# Reading a Strand-and-Helix Interface on a Glycosyltransferase, Edit by Edit

The surface in question is a greasy edge. One strand of the target runs along it, with helices on either side supplying leucines and isoleucines, plus a few charged and polar residues. The target is a glycosyltransferase family 2 protein from Mycoplasmopsis bovigenitalium, and the chain used here may be one domain of it. Enzymes of this family transfer sugars from activated donors. The binder is a small designed protein of 86 residues.

Every structure and every outcome below is computed; nothing has been measured at the bench.

Target sequence: MHKFAILIPARNESSVIANLIKSLKCQNYPSDLFDIYVIADNCTDNTKEIADQQGAIVIERNDAQNIGKGYTLDYAIKHINQLRRGGGSYLIH

Starting binder sequence: MMFVIVAFEGERILIVTYTPKPGKPPEASVEIRGPKSKKSKKELKELEKEAKKIAKETKGELAELFSRTKKAIEKYPIEDLFKLNQ

Predicted complex (target, then binder):
């Protein structure tokens, strides 16, 4: 786990997410400067699959009741914190 | 699309958020989750000023935005926030 992470909340961004991740990975030189997380938030398209194929760490969230950037970030940070505390052994879908 | 840079420092999590605005530079905000102090409040205010400058100068270009924000965070003694009882 890097000290820094980039979080990208994405809802149905399949048309742009690949180029975005590719651009970030080019600037993440050397490739250990920061982790790239895509939060696939209530997606109905293949944003998750595309982001995963581009090598981002994908966090999927499906919560029709708690909508908004704050809920998305809270979810992502809790997931990342669990990975850091558990030594990376937890798997969350 | 919102862009977030997170830095982990022990039990504290520094969050820098850039929110795009139509026809304007992205808005920038800084927060810490976890224990806070008066010293961290001053340092957060200074970092937020730098993040706003970065957003204006980069015009929201992600790669430069993230690189400069990481460097800005590294300049501030956020690590001193752990030493509240020393």
């Amino acid at each position: 786990m890097h000290k820094f992470a980039i979080l990208i909340p994405a809802r149905n961004e399949s048309s742009v997410i690949a180029n975005l991740i590719k651009s970030l990975k080019c600037q993440n030189y050397p490739s250990d400067l920061f982790d790239i997380y895509v939060i696939a938030d209530n997606c109905t398209d293949n944003t998750k699959e595309i982001a995963d194929q581009q090598g981002a760490i994908v966090i999927e969230r499906n919560d029709a009741q708690n909508i908004g950037k704050g809920y998305t970030l809270d979810y992502a940070i809790k997931h990342i914190n669990q990975l850091r505390r558990g030594g990376g052994s937890y798997l969350i879908h | 699309m919102m862009f977030v840079i997170v830095a982990f420092e022990g039990e504290r999590i520094l969050i820098v958020t850039y929110t795009p605005k139509p026809g304007k530079p992205p808005e920038a905000s800084v927060e810490i989750r976890g224990p806070k102090s008066k010293k961290s409040k001053k340092e957060l205010k200074e970092l937020e000023k730098e993040a706003k400058k970065i957003a204006k100068e980069t015009k929201g270009e992600l790669a430069e935005l993230f690189s400069r924000t990481k460097k800005a965070i590294e300049k501030y003694p956020i690590e001193d926030l752990f030493k509240l009882n020393q």

In the starting model, the binder's first strand lines up with the target's F4 to P9 strand. Binder V4 and V6 form backbone hydrogen bonds with target L7 and A5, while binder F8 reaches target I80 and R84. Binder helix 2 covers the other side: L62 meets target L20 and L24, F66 meets I6, and K70, I73 and E74 gather around F4. Binder R33, on strand 3, forms a salt bridge with target D74.

Each variant is compared with the parent sequence, the best design so far. The starting binder is the first parent, and a variant's edits are carried forward only if it ranks higher.

## 1. F8W and E74I

This variant makes the edits F8W on strand 1 and E74I on helix 2. Predicted binding is sharply reduced, so the parent sequence stays. In the parent, F8 lies against target I80 and R84, and E74 against F4. The variant's model is too uncertain to show what replaces those contacts. Tryptophan's extra bulk may be hard to fit, but E74I also removes a charge, and the two effects can't be separated.

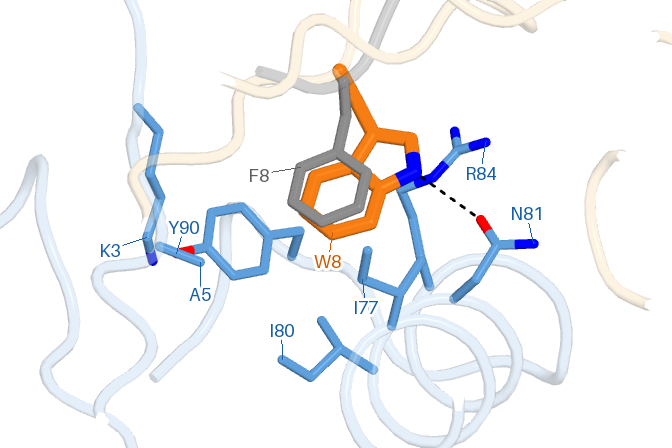
F8W beside target residues I80, R84 and Y90, with the old side chain gray, the new one orange and the target blue. Each close-up shows one of several predicted models, with close polar atoms joined by dashes; the text counts only contacts that most of the models share.

## 2. V6N and R33M

Here the edits are V6N on strand 1 and R33M on strand 3. The variant ranks far lower, and neither edit is kept. V6 pairs through its backbone with target A5 and rests its side chain on L7; R33 holds the salt bridge to D74. No reliable pose survives the change. Asparagine puts a polar group against a leucine, and methionine can't form a salt bridge, so either edit could contribute.

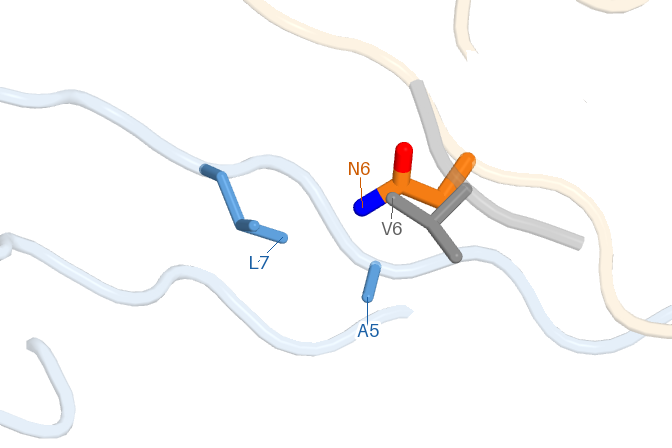
V6N beside target residues A5 and L7.

## 3. F8Y and K70T

The edits are F8Y on strand 1 and K70T on helix 2. Predicted binding is unchanged, and the parent sequence carries on. Y8 keeps its contact with target R84 but loses I80, while T70 still touches F4. Elsewhere, binder F66 picks up target Y29. Tyrosine is still aromatic, which may be why the swap is tolerated.

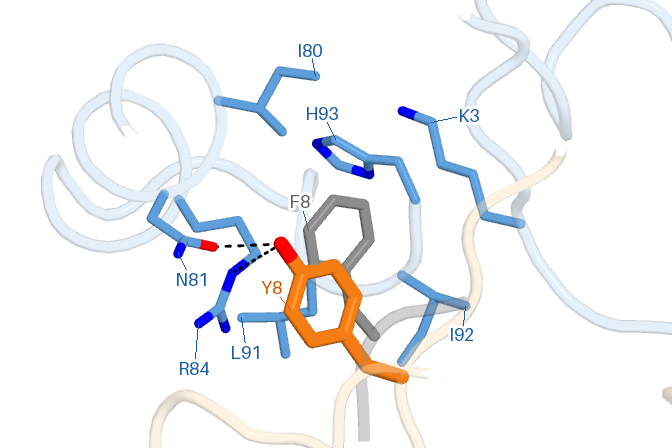
F8Y near target residues I80, N81 and R84.

## 4. A7S and F66N

This variant combines A7S on strand 1 with F66N on helix 2. Together they are predicted to be very harmful, and the parent sequence stays. In the parent, A7 touches target F4 and F66 covers I6; the variant's own contacts can't be read with confidence. Trading a large aromatic ring for a small polar side chain beside an isoleucine is a plausible cause, though A7S came along with it.

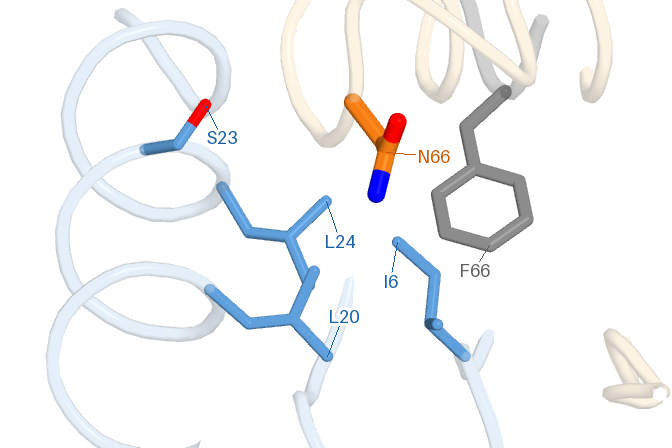
F66N laid onto the earlier design's pose, with target residues I6, L20, S23 and L24.

## 5. R33S and F66S

The edits are R33S on strand 3 and F66S on helix 2. The variant underperforms the parent in silico by a wide margin and is dropped. The parent's salt bridge to target D74 and its aromatic cover over I6 both depend on the side chains replaced here, and the model offers no trustworthy substitute. Serine is small and polar, a poor match for I6, but the loss of arginine's charge may matter too.

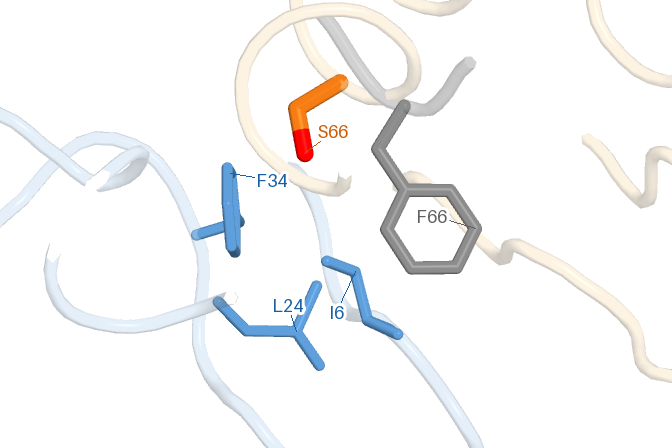
F66S laid onto the earlier design's pose, with target residues I6, L24 and F34.

## 6. M2I and E79Q

M2I, in the loop before strand 1, is paired with E79Q on helix 3. The pair is predicted to be harmless, with no gain to carry forward. I2 still touches target P9 and K69, as M2 did. Position 79 has no lasting contact with the target before or after. One greasy side chain has replaced another, which fits the flat result.

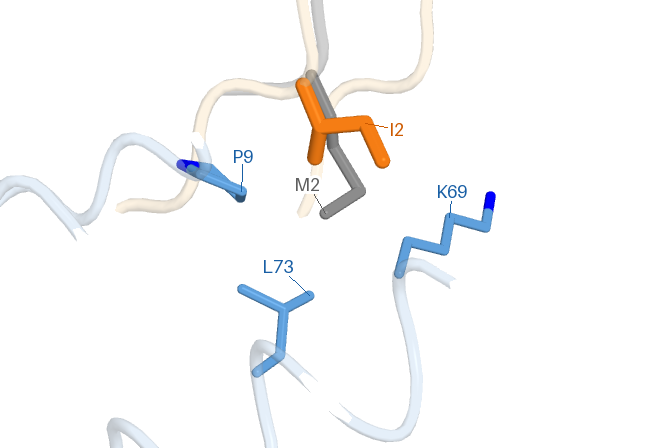
M2I beside target residues P9, K69 and L73.

## 7. M2L and I73T

Now M2L, in the same loop, comes with I73T on helix 2. The modelled interaction gets much weaker, so the parent sequence remains. M2 normally meets target P9 and K69, and I73 meets F4, but the variant yields no dependable pose. Threonine is more polar than isoleucine, a possible drawback next to F4. Whether M2L also hurts can't be told from this pair.

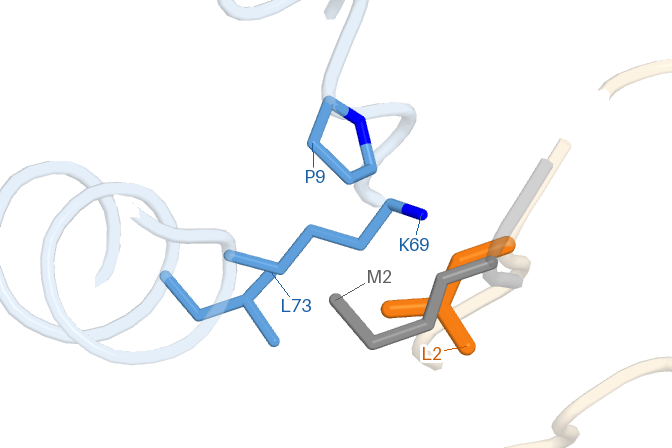
M2L beside target residues P9, K69 and L73.

## 8. V4I and E74Y

The edits are V4I on strand 1 and E74Y on helix 2. Predicted binding drops steeply, and neither edit survives. V4 pairs by backbone with target L7 and lies against L7 and L73, while E74 sits by F4. With no confident model of the variant, the contacts don't explain the fall. Both new side chains are larger, so crowding is possible at either site.

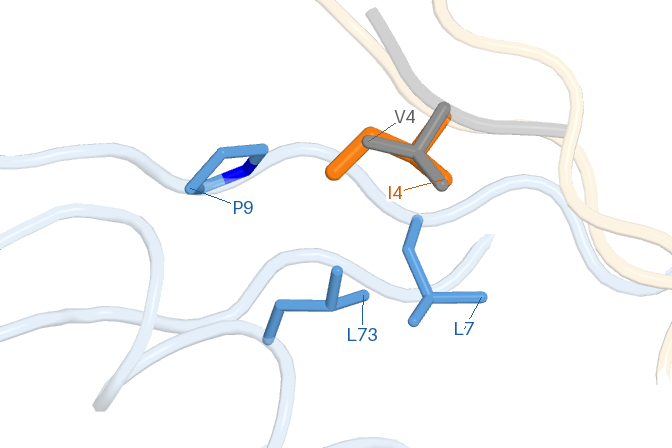
V4I beside target residues L7, P9 and L73.

## 9. E9H and E79K

This variant changes E9 to histidine (E9H) at the end of strand 1 and E79 to lysine (E79K) on helix 3. Its rank is essentially the same as the parent's, which stays in place. Neither position holds a steady contact with the target, before or after. That distance probably explains why even a switch of charge makes little difference.

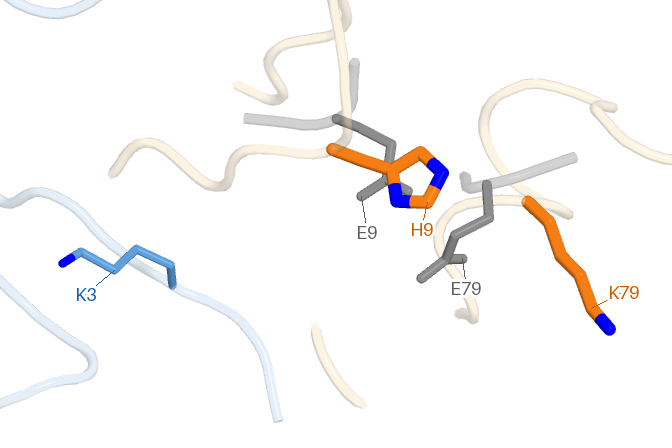
E9H and E79K, with target residue K3 drawn.

## 10. V6M and R33Y

V6M on strand 1 is joined by R33Y on strand 3. Predicted binding holds level, so the parent sequence is kept. M6 retains both the backbone pairing with target A5 and the contact with L7. Y33 gives up the salt bridge to D74 and rests on I77 instead, and binder F8 gains F4. The new greasy contacts may offset the lost charge pair.

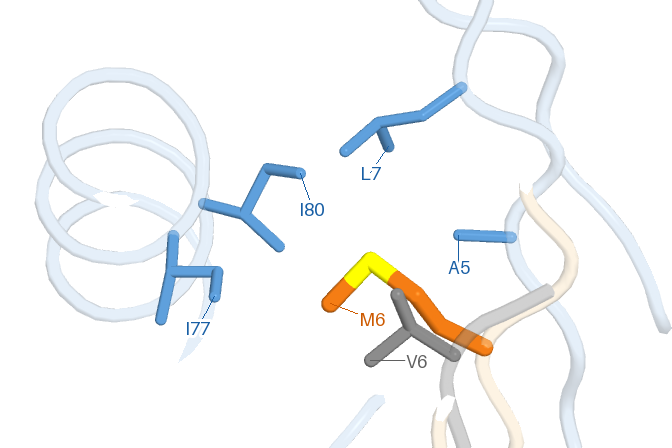
V6M near target residues A5, L7, I77 and I80.

## 11. V4T and K70R

The edits are V4T on strand 1 and K70R on helix 2. The variant neither gains nor loses in predicted rank, and the parent sequence stands. T4 keeps the backbone pairing with target L7 and the contacts with L7 and L73. R70 keeps F4 and adds Y29. Threonine is close to valine in size, which may be why the strand accepts it.

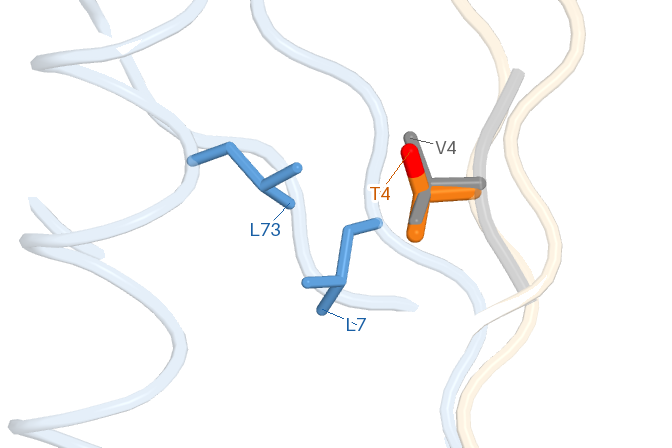
V4T beside target residues L7 and L73.

## 12. I13W and K70L

I13W on strand 2 is tried with K70L on helix 2. Together they leave predicted binding where it was, and neither is carried forward. I13 only grazes target I77 and N81, whereas W13 settles on I77, I80 and N81. L70 keeps F4 and adds Y29, E74 also reaches Y29, and the backbone of S67 gains a hydrogen bond to Q27. The contacts don't explain why these additions bring no benefit.

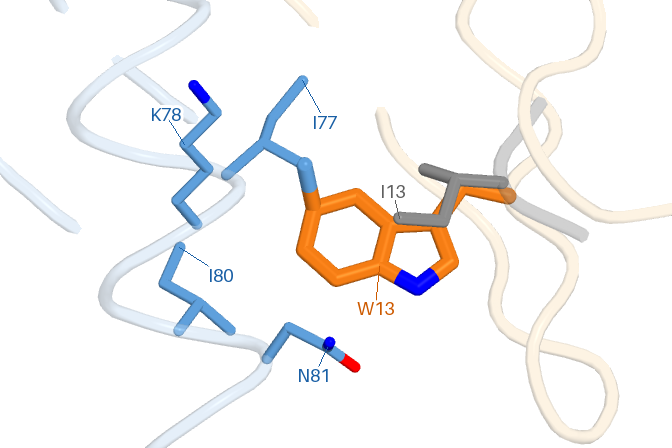
I13W near target residues I77, I80 and N81.

## 13. F3M and E9D

This variant makes the edits F3M and E9D, both on strand 1. It matches the parent sequence in silico without replacing it. F3 has only a marginal contact with target L7; M3 instead lies against I6 and I8. Position 9 stays clear of the target either way. Methionine suits those isoleucines, yet the added contact doesn't shift the prediction.

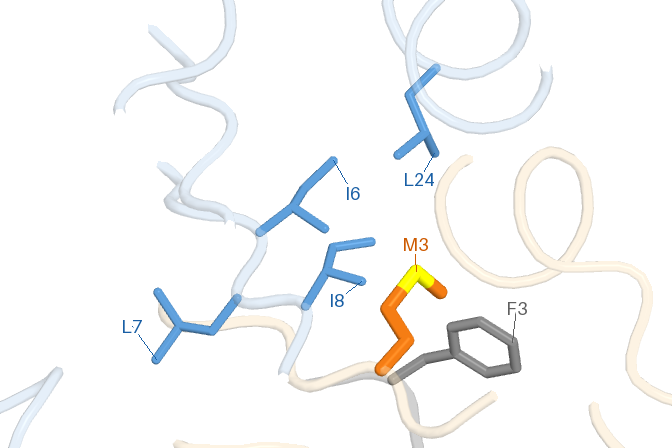
F3M near target residues I6, L7 and I8.

## 14. I73W and E79L

The edits are I73W on helix 2 and E79L on helix 3. The variant ranks lower, so the parent sequence stays. W73 still touches target F4, F66 gains Y29, and L79 makes a fleeting contact with H2. Nothing visible is lost, so the contacts don't explain the drop. Tryptophan's bulk is one possible strain.

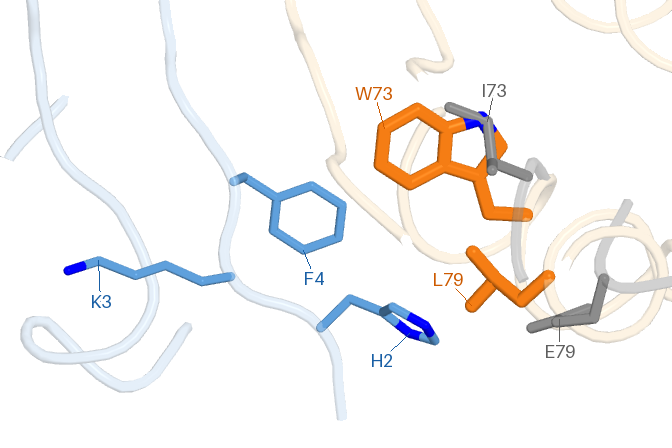
I73W and E79L, with target residues H2, K3 and F4.

## 15. F3I and K70R

F3I on strand 1 is combined with K70R on helix 2. Predicted binding is improved, and both edits join the parent sequence. I3 now lies against target I6, where F3 had only brushed L7. R70 keeps F4 and reaches Y29, although I15 lets go of I77. A greasy side chain against I6 is sensible chemistry, but the pair doesn't show which edit matters more.

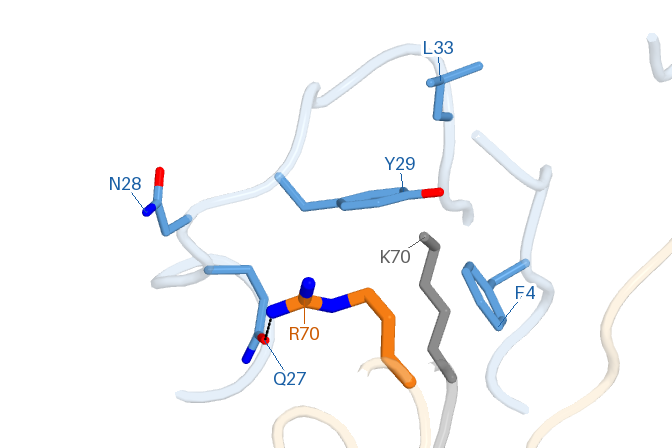
K70R near target residues F4, Q27, N28, Y29 and L33.

## 16. M2F and G10L

M2F comes with G10L, in the loop after strand 1. The pair is predicted to be harmful, and the parent sequence is unchanged. In this parent M2 touches target P9, K69 and L73; F2 loses L73, and I3 loses I6. The backbone of residue 10 keeps its hydrogen bond to R84. Several contacts appear elsewhere, including F8 with Y90 and I15 with I77. Phenylalanine's rigid ring may fit less well than flexible methionine, but G10L could be at fault.

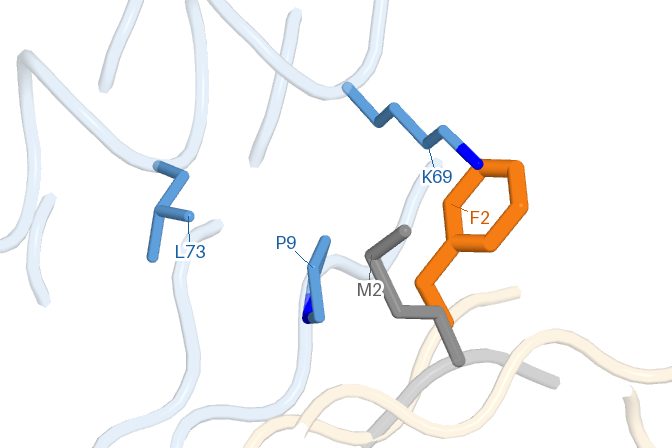
M2F beside target residues P9, K69 and L73.

## 17. V4T and P22K

V4T on strand 1 appears with P22K, in a loop. Predicted binding barely moves, so neither edit is kept. T4 holds the backbone pairing with target L7 and touches both L7 and L73, while M2 loses L73. Position 22 lies away from the target throughout. The similar size of valine and threonine again fits the flat outcome.

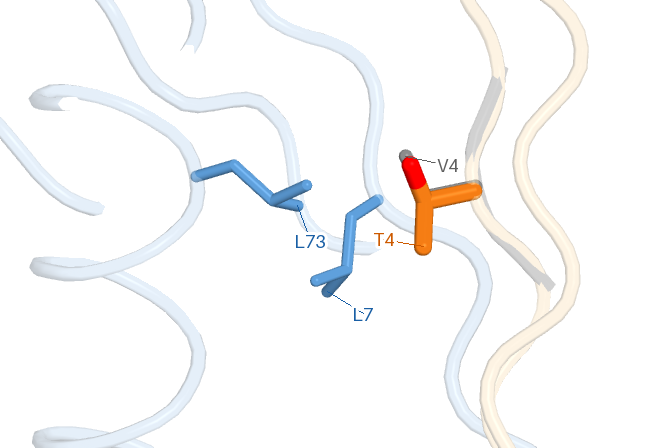
V4T beside target residues L7 and L73.

## 18. V4A and L62P

The edits are V4A on strand 1 and L62P on helix 2. The variant outperforms its parent in silico, and both edits are carried forward. A4 keeps the backbone pairing with target L7 and the contact with L73, and P62 still touches L20. I15 regains I77, though F8 loses its backbone pairing with K3 and A63 loses S23. These contacts don't explain the gain, and proline within a helix is usually a risk.

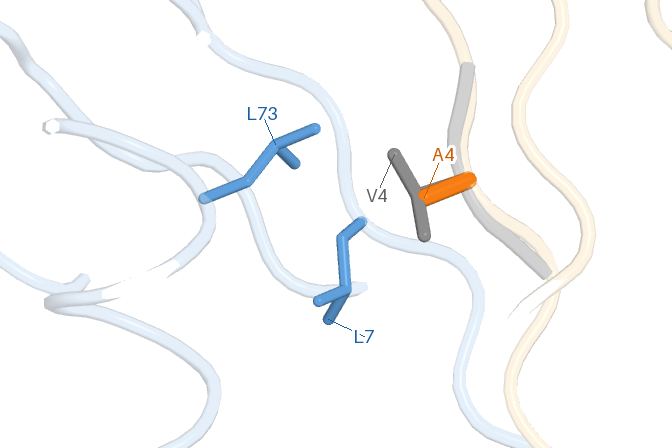
V4A beside target residues L7 and L73.

## 19. A7K and F66M

A7K on strand 1 is paired with F66M on helix 2. The modelled interaction gets stronger, and both edits enter the parent sequence. K7 still touches target F4. F66 had covered F4, I6, Q27 and F34; M66 gives up F4 but adds L24 and N28. Binder I5 gains I6 and F34, and F8 recovers its backbone pairing with K3. Methionine's flexible, greasy chain may suit this mixed pocket, though A7K may also contribute.

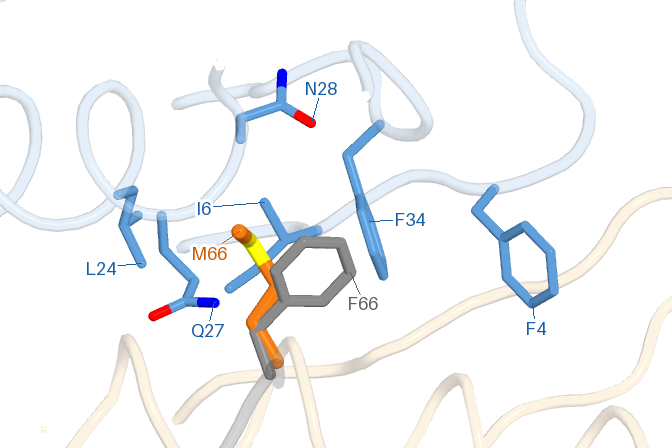
F66M near target residues F4, I6, L24, Q27, N28 and F34.

## The best design and what this target wants

The last variant is the best overall. It carries F3I, V4A, A7K, L62P, F66M and K70R, and it is predicted to rank far above the starting binder, with a confident modelled interface.

Final binder sequence: MMIAIVKFEGERILIVTYTPKPGKPPEASVEIRGPKSKKSKKELKELEKEAKKIAKETKGEPAELMSRTRKAIEKYPIEDLFKLNQ

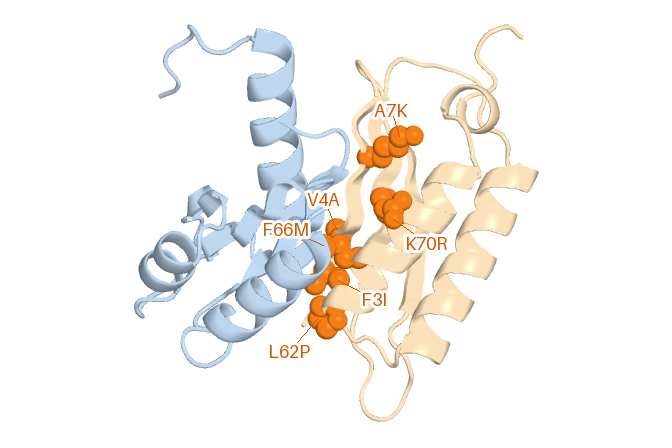
The whole final complex, with the target pale blue, the binder pale orange and the side chains that differ from the start shown as orange spheres.

The predictions favor a binder strand that keeps its backbone pairing with the target's own edge strand. Small side chains serve at position 4, where alanine is in the final design and threonine is harmless. Position 6 accepts valine or methionine; asparagine appears only in a variant that falls sharply.

On helix 2, position 66 gives the clearest lesson. It wants a sizeable greasy side chain over I6, L24 and F34: phenylalanine works and methionine is in the best design, while asparagine and serine both accompany large losses. Near F4, the safest course is to keep I73 and E74, since every variant that changes either ranks lower, always alongside a second edit. Position 70 is forgiving, and arginine is the final choice.

R33 keeps its salt bridge with D74 in the final model, yet tyrosine is tolerated there, so the charge pair looks useful rather than essential. At position 2, methionine or isoleucine looks safer than leucine or phenylalanine, though partner edits cloud that comparison. Positions 9 and 22, away from the target, offer little to gain.

What to avoid, on these predictions, is a small polar side chain at position 66, and the assumption that more contacts mean stronger binding: several variants gain contacts without ranking any higher.